A binder for this site on the DUF1918 domain-containing protein from Micrococcaceae faced a mixed chemical problem. Exposed leucines, prolines and a tryptophan lay among acidic and basic side chains, so covering the greasy patches risked cutting charges off from water. Every structure and outcome below was computed, not measured, and may be mistaken.

Target sequence: MKFKLGDPVRVIATPSRFFDMVGAVCDVDRHHPLLPYQVTGLEGRPLWFGPNELILAEHQMEEAS

Starting minibinder, 88 residues: SALEAELRTTKRRKKAFIDLITPAIEVQEEVVARLAARLEAEPGNEEIARELRRAKKKLAELEDQRERYRAAFEREIRRLQRAIREAQ

The two are predicted to dock like this:
């Protein structure tokens, strides 16, 4: 899987109000061929995403900044 | 014009989103149907019942997500259409 539970992820494809928001992977449905990742922290309800709609927000890169 | 190009881009993004999430919902409907049939064959199987409840929850979440994104795209499209009218 491209992402795993707890990964911080950034949204890169959606309507403009969600673009560039950072959340955390809270569920992985590895058998769903299109939208396997559920992400929380973006708005009041978790949302489902495909692997091409997210990039890793880099768990440890905040220290290196 | 720049506004007309932005409108075309927004409509394209809306289509791309709907073209992704609609078949995703269809897949999830199939998952729900298969689990429901398995539970009918094994009515007391608590693991299948739990999986079915989880699959139905995801289906509801996907349908809610589709409607929220659709509405957001429609609001933006209407805003752009209004701005184009006012620029004429």
């Amino acid at each position: 899987m491209k992402f795993k539970l707890g990964d911080p992820v950034r949204v890169i494809a959606t309507p403009s109000r969600f673009f560039d928001m950072v959340g955390a992977v809270c569920d992985v449905d590895r058998h769903h061929p299109l939208l396997p990742y559920q992400v929380t922290g973006l708005e009041g309800r978790p949302l489902w995403f495909g692997p091409n709609e997210l990039i890793l927000a880099e768990h440890q890169m905040e220290e290196a900044s | 014009s720049a506004l007309e190009a932005e409108l075309r881009t927004t409509k394209r993004r809306k289509k791309a989103f709907i073209d992704l999430i609609t078949p995703a919902i269809e897949v999830q409907e199939e998952v729900v149907a298969r689990l429901a049939a398995r539970l009918e064959a094994e009515p007391g199987n608590e693991e299948i019942a739990r999986e079915l409840r989880r699959a139905k929850k995801k289906l509801a979440e996907l349908e809610d997500q589709r409607e929220r994104y659709r509405a957001a795209f429609e609001r933006e499209i209407r805003r752009l259409q209004r701005a184009i009218r006012e620029a004429q």

Each mutant was made from, and compared with, the baseline, meaning the best design up to that point.

## Mutant 1: positions 28 and 58

Binder glutamine 28 was changed to glycine in helix 1, and lysine 58 to glutamine in helix 2. The glutamine had grazed target Asp29 and His32. The lysine had formed a salt bridge with target Asp29, rested against His32 and Trp48, and hydrogen-bonded to the Leu35 backbone.

The thing to know about this pair was that it greatly weakened the predicted interaction. No reliable pose emerged. Losing the lysine's contacts or loosening the helix with glycine could have been responsible.

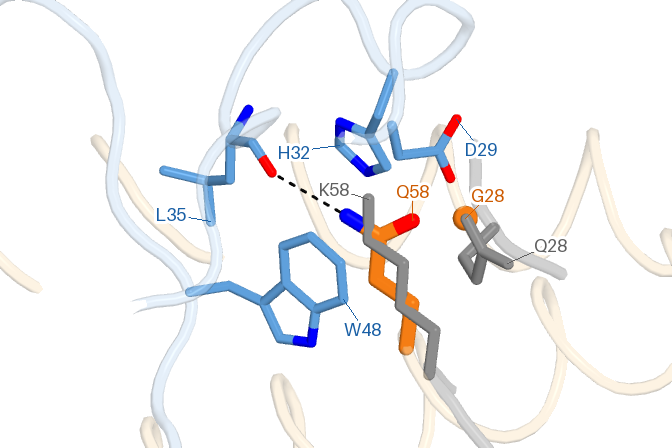
Glutamine 28 to glycine and lysine 58 to glutamine, with old side chains gray, new ones orange, and target Asp29, His32, Leu35 and Trp48 blue. Throughout, dashed lines are the polar contacts of just the one model drawn; the description keeps to bonds found in a majority of the models.

## Mutant 2: position 24

Alanine 24 to threonine altered a helix 1 residue that lay against target Leu34 and Leu35 and made a backbone hydrogen bond to His32. Computed binding was far weaker, and the binder could not be placed with confidence. A branched side chain probably crowded this close approach to the target's loop.

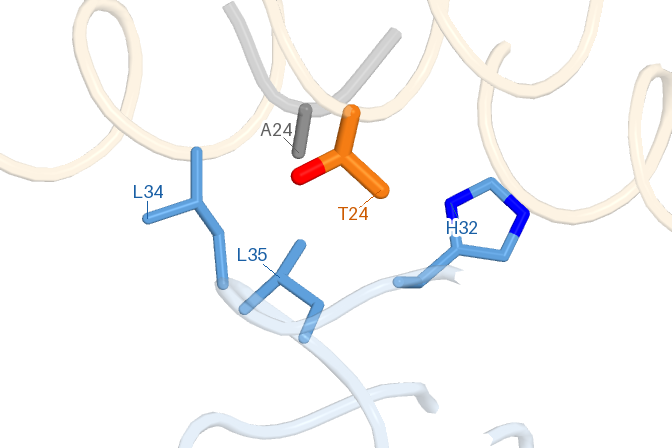
Alanine 24 to threonine, with target His32, Leu34 and Leu35.

## Mutant 3: position 31

Valine 31 to arginine replaced a helix 1 residue with no lasting target contact. With arginine installed, the design was predicted to be a superior binder and became the baseline. The arginine formed a salt bridge with target Asp29, although simply replacing a greasy group near this polar loop may have been what helped.

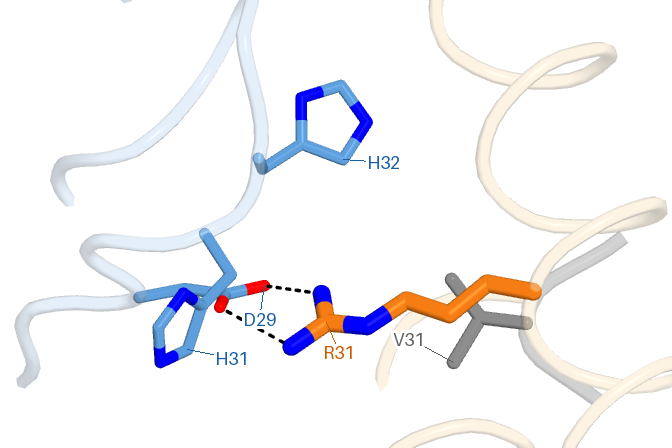
Valine 31 to arginine, with target Asp29, His31 and His32.

## Mutant 4: position 61

Glutamate 61 to isoleucine changed a helix 2 residue hydrogen-bonded to target Gln38 and Trp48. The main finding was a much weaker predicted interaction. Isoleucine leaned on the tryptophan, and binder Arg68 lost its salt bridge to target Glu43. Hydrophobic contact apparently could not replace an acidic group here.

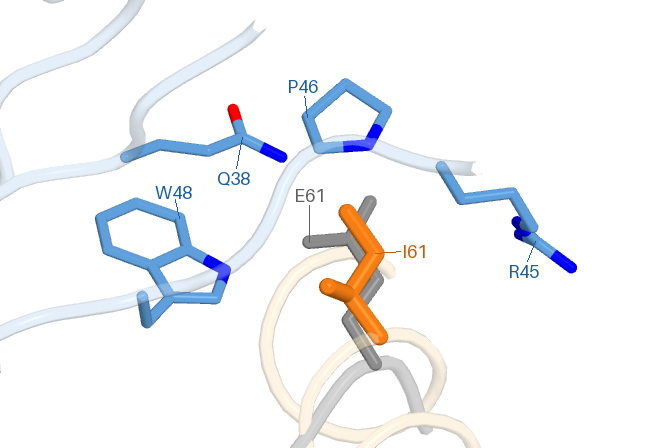
Glutamate 61 to isoleucine, with target Gln38 and Trp48.

## Mutant 5: position 62

Leucine 62 to glutamate introduced a charge where helix 2 rested on target Trp48. The computation gave far weaker binding. Glutamate lay against target Leu35 and Trp48, where it probably gave up water without gaining a compensating positive partner.

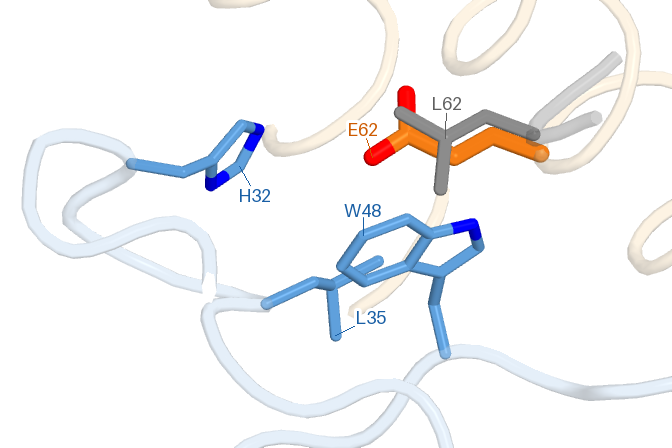
Leucine 62 to glutamate, with target Leu35 and Trp48.

## Mutant 6: positions 69 and 83

Tyrosine 69 to glutamate came with alanine 83 to arginine, both in helix 2. The tyrosine had covered target Pro15, Phe18 and Leu47, while the alanine had no steady partner.

With both installed, the design was a superior binder in the model and became the baseline. Glutamate lay against target Arg17 and formed a salt bridge with it, while the new arginine made no stable contact. The bridge was the likelier explanation, but neither substitution was tested alone.

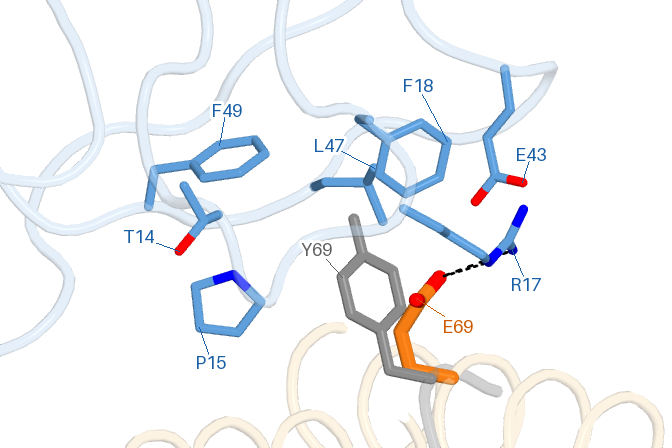
Tyrosine 69 to glutamate, with target Pro15, Arg17, Phe18, Glu43 and Leu47.

## Mutant 7: position 16

Alanine 16 to leucine enlarged a helix 1 residue touching target Pro15. The substitution left the predicted interaction essentially alone and was not kept. Leucine met the same proline, so its extra bulk seemingly found nothing new to cover.

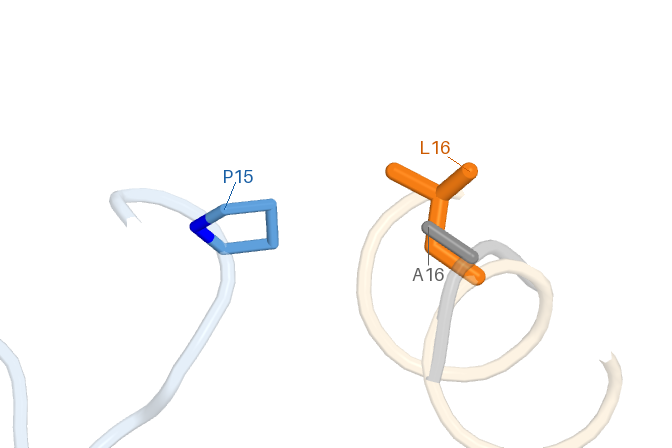
Alanine 16 to leucine, with target Pro15.

## Mutant 8: position 61

Glutamate 61 to aspartate shortened the side chain hydrogen-bonded to target Gln38 and Trp48. Computed binding was about unaltered, and glutamate stayed. Aspartate only brushed those partners, suggesting that the negative charge mattered more than the exact hydrogen bonds.

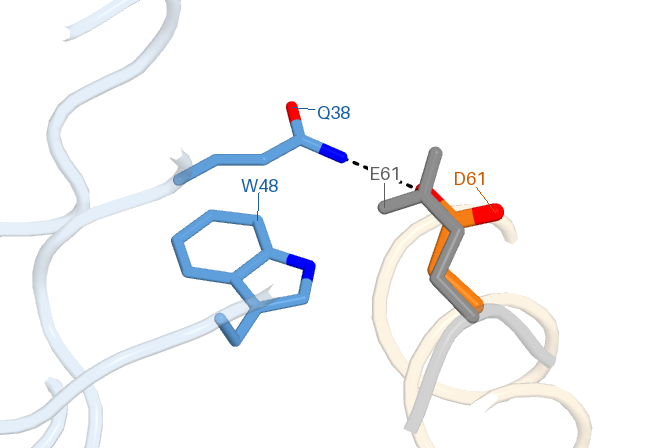
Glutamate 61 to aspartate, with target Gln38 and Trp48.

## Mutant 9: positions 31 and 68

Arginine 31 to asparagine was combined with arginine 68 to glutamate. The first arginine had paired with target Asp29. The second, in helix 2, had paired with target Glu43 while lying against the like-charged Arg45.

With these installed, the mutant was predicted to be a roughly equivalent binder, and the baseline stood. Asparagine skimmed target His32, and glutamate bridged to target Arg45. Either both substitutions were tolerated or their effects cancelled.

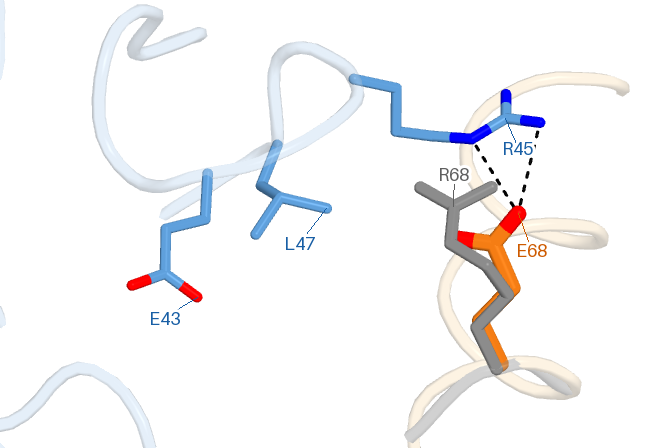
Arginine 68 to glutamate, with target Glu43 and Arg45.

## Mutant 10: position 13

Arginine 13 to tyrosine put a ring where helix 1 met target Pro15. The predicted interaction hardly changed, so arginine remained. Tyrosine also rested on the proline, a contact that apparently needed no charge.

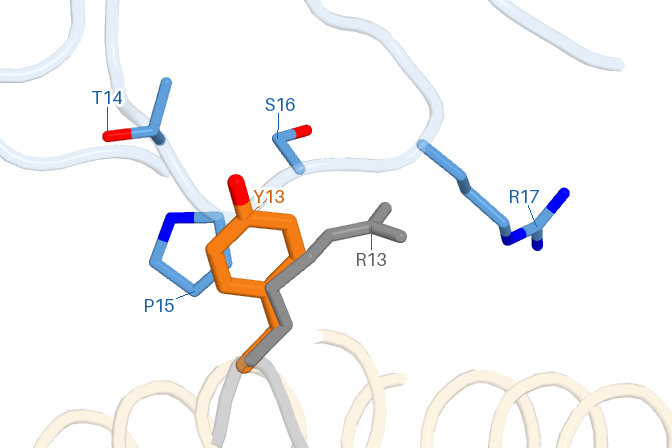
Arginine 13 to tyrosine, with target Thr14, Pro15, Ser16 and Arg17.

## Mutant 11: positions 62 and 65

Leucine 62 to valine accompanied glutamine 65 to arginine in helix 2. Both original residues had touched target Trp48, and the glutamine had also hydrogen-bonded to its backbone and contacted Leu47.

Binding was computed to be far weaker. The binder adopted a different pose, with valine grazing target Leu5 and Gly6, and arginine engaging Asp7 and the Leu5 backbone. The fit around the tryptophan had probably been disrupted, though by which substitution was unclear.

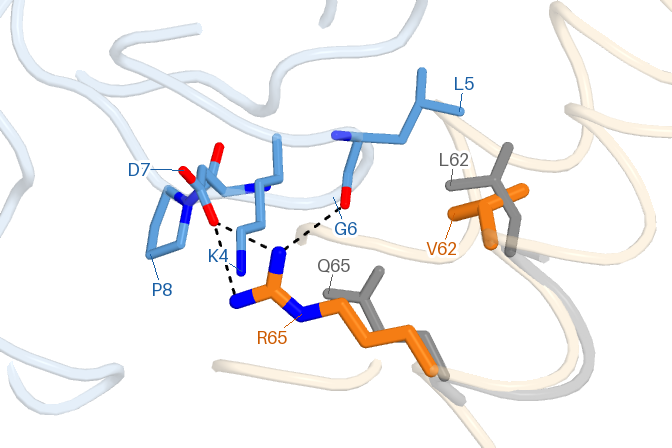
Leucine 62 to valine and glutamine 65 to arginine, with the old binder laid onto the new pose beside target Leu5, Gly6 and Asp7.

## Mutant 12: position 61

Glutamate 61 to lysine reversed the charge facing target Gln38 and Trp48. With lysine in place, the design was expected to be a far inferior binder, and its pose was unresolved. A likely reason was that lysine offered neither a negative charge nor a side-chain hydrogen-bond acceptor.

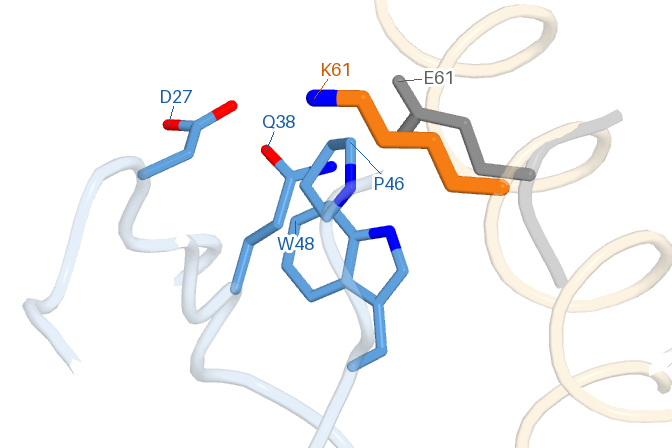
Glutamate 61 to lysine, laid onto the earlier design's pose beside target Asp27, Gln38 and Trp48.

## Mutant 13: positions 61 and 73

Glutamate 61 to histidine was paired with phenylalanine 73 to lysine, further along helix 2. The glutamate had bonded to target Gln38 and Trp48, and the phenylalanine had scarcely reached Pro15.

Together they sharply weakened the predicted interaction. Histidine made only glancing contact with glutamate's partners, while lysine hydrogen-bonded to the target Pro15 backbone. Loss of the acid fitted the earlier mutants, but the lysine could have contributed.

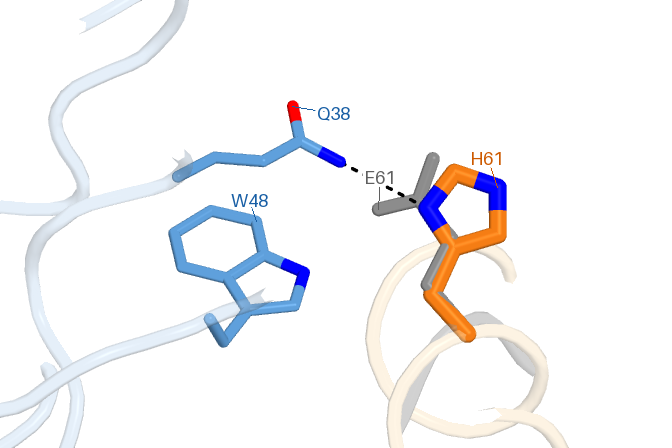
Glutamate 61 to histidine, with target Gln38 and Trp48.

## Mutant 14: position 17

Phenylalanine 17 to threonine shrank a helix 1 residue lacking any consistent target contact. The computed result was tighter binding, making this the baseline.

Threonine only brushed target Pro15, too little to explain the gain. Elsewhere, binder Leu20, Pro23 and Phe73 gained contacts with target Glu53, Leu34 and Arg17, respectively, while binder Glu69 stopped packing against Arg17 and no longer lay near the like-charged target Glu43. Removing the ring may have let the helices settle differently.

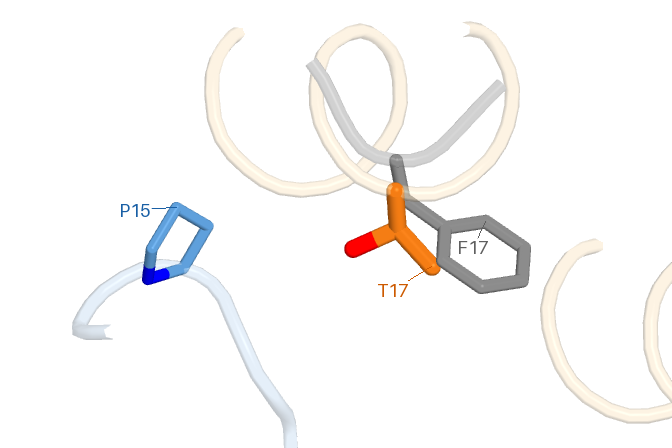
Phenylalanine 17 to threonine, with target Pro15.

## Mutant 15: position 24

Alanine 24 to valine added bulk beside target His32, Leu34 and Leu35. With valine installed, the design was modelled as an inferior binder. Valine touched both leucines but lost the backbone hydrogen bond, and binder Pro23, Val27 and Lys58 each lost a packing contact with this loop. As with threonine, branching probably left too little room.

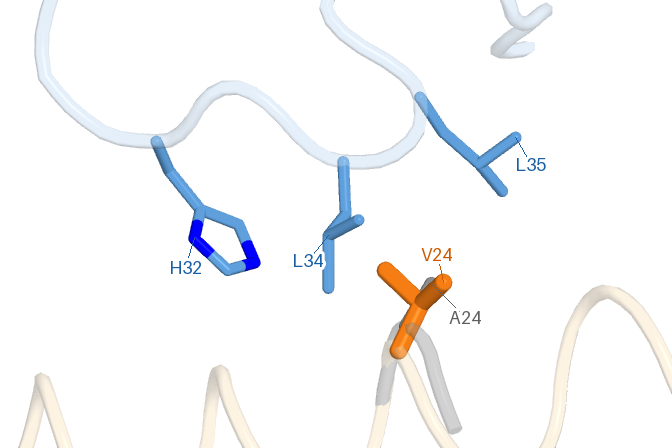
Alanine 24 to valine, with target His32, Leu34 and Leu35.

## Mutant 16: position 31

Arginine 31 to histidine replaced a salt-bridge partner of target Asp29. The point to note was that the predicted interaction stayed about the same, so arginine was retained. Histidine held no steady contact, although binder Gln28 now met target His32. The bridge therefore seemed dispensable.

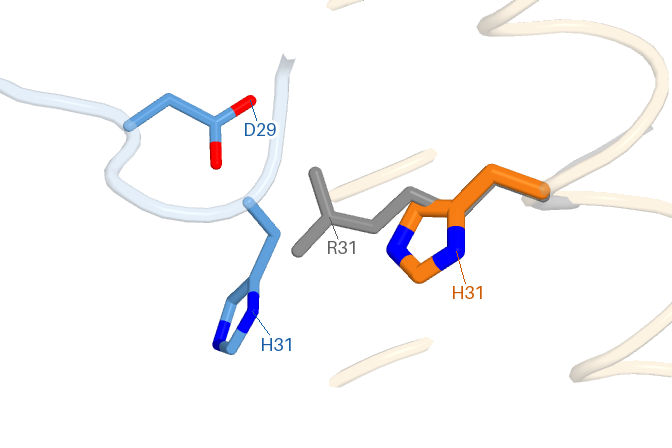
Arginine 31 to histidine, with target Asp29 and His31.

## Mutant 17: position 54

Arginine 54 to lysine kept the positive charge on a helix 2 residue paired with target Asp27. Computed binding was practically unaltered, and the baseline held. Lysine made no lasting contact, suggesting that this bridge also contributed little.

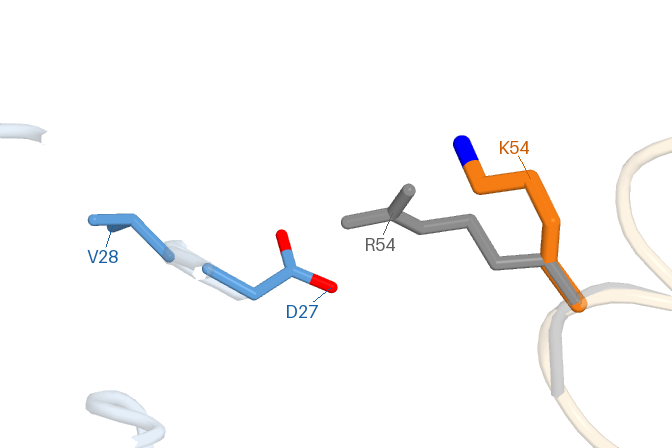
Arginine 54 to lysine, with target Asp27 and Val28.

## The resulting design

Mutant 14 was the best overall, with a confidently modelled interface and far better predicted binding than the start. It carried phenylalanine 17 to threonine, valine 31 to arginine, tyrosine 69 to glutamate and alanine 83 to arginine.

Final sequence: SALEAELRTTKRRKKATIDLITPAIEVQEERVARLAARLEAEPGNEEIARELRRAKKKLAELEDQRERERAAFEREIRRLQRRIREAQ

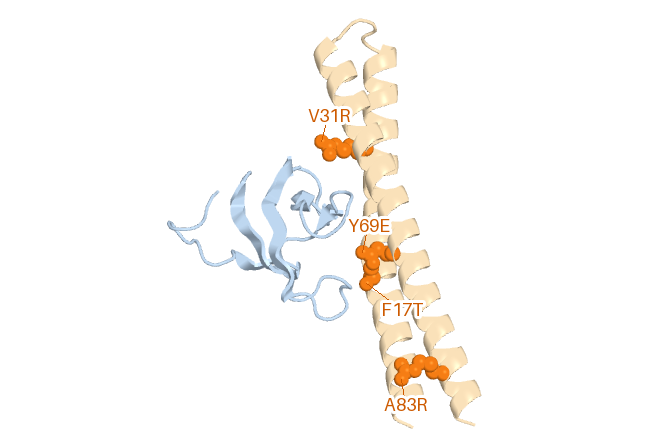
The final complex, with the target pale blue, the binder pale orange and side chains differing from the start as orange spheres.

The predictions favored a binder anchored on target Trp48 and the loop from His32 to Leu35. On the binder, that meant a small alanine at 24, an acid at 61 and a hydrophobic leucine at 62. Binder Lys58 and Gln65 also appeared worth keeping, although each was changed only in a pair. Around this core, the models preferred threonine to phenylalanine at 17, a polar residue at 31 and probably glutamate at 69, opposite target Arg17. Binder positions 13, 16 and 54 tolerated the alternatives tried. The predictions argued against branching at 24, a negative charge at 62 and giving up the acid at 61.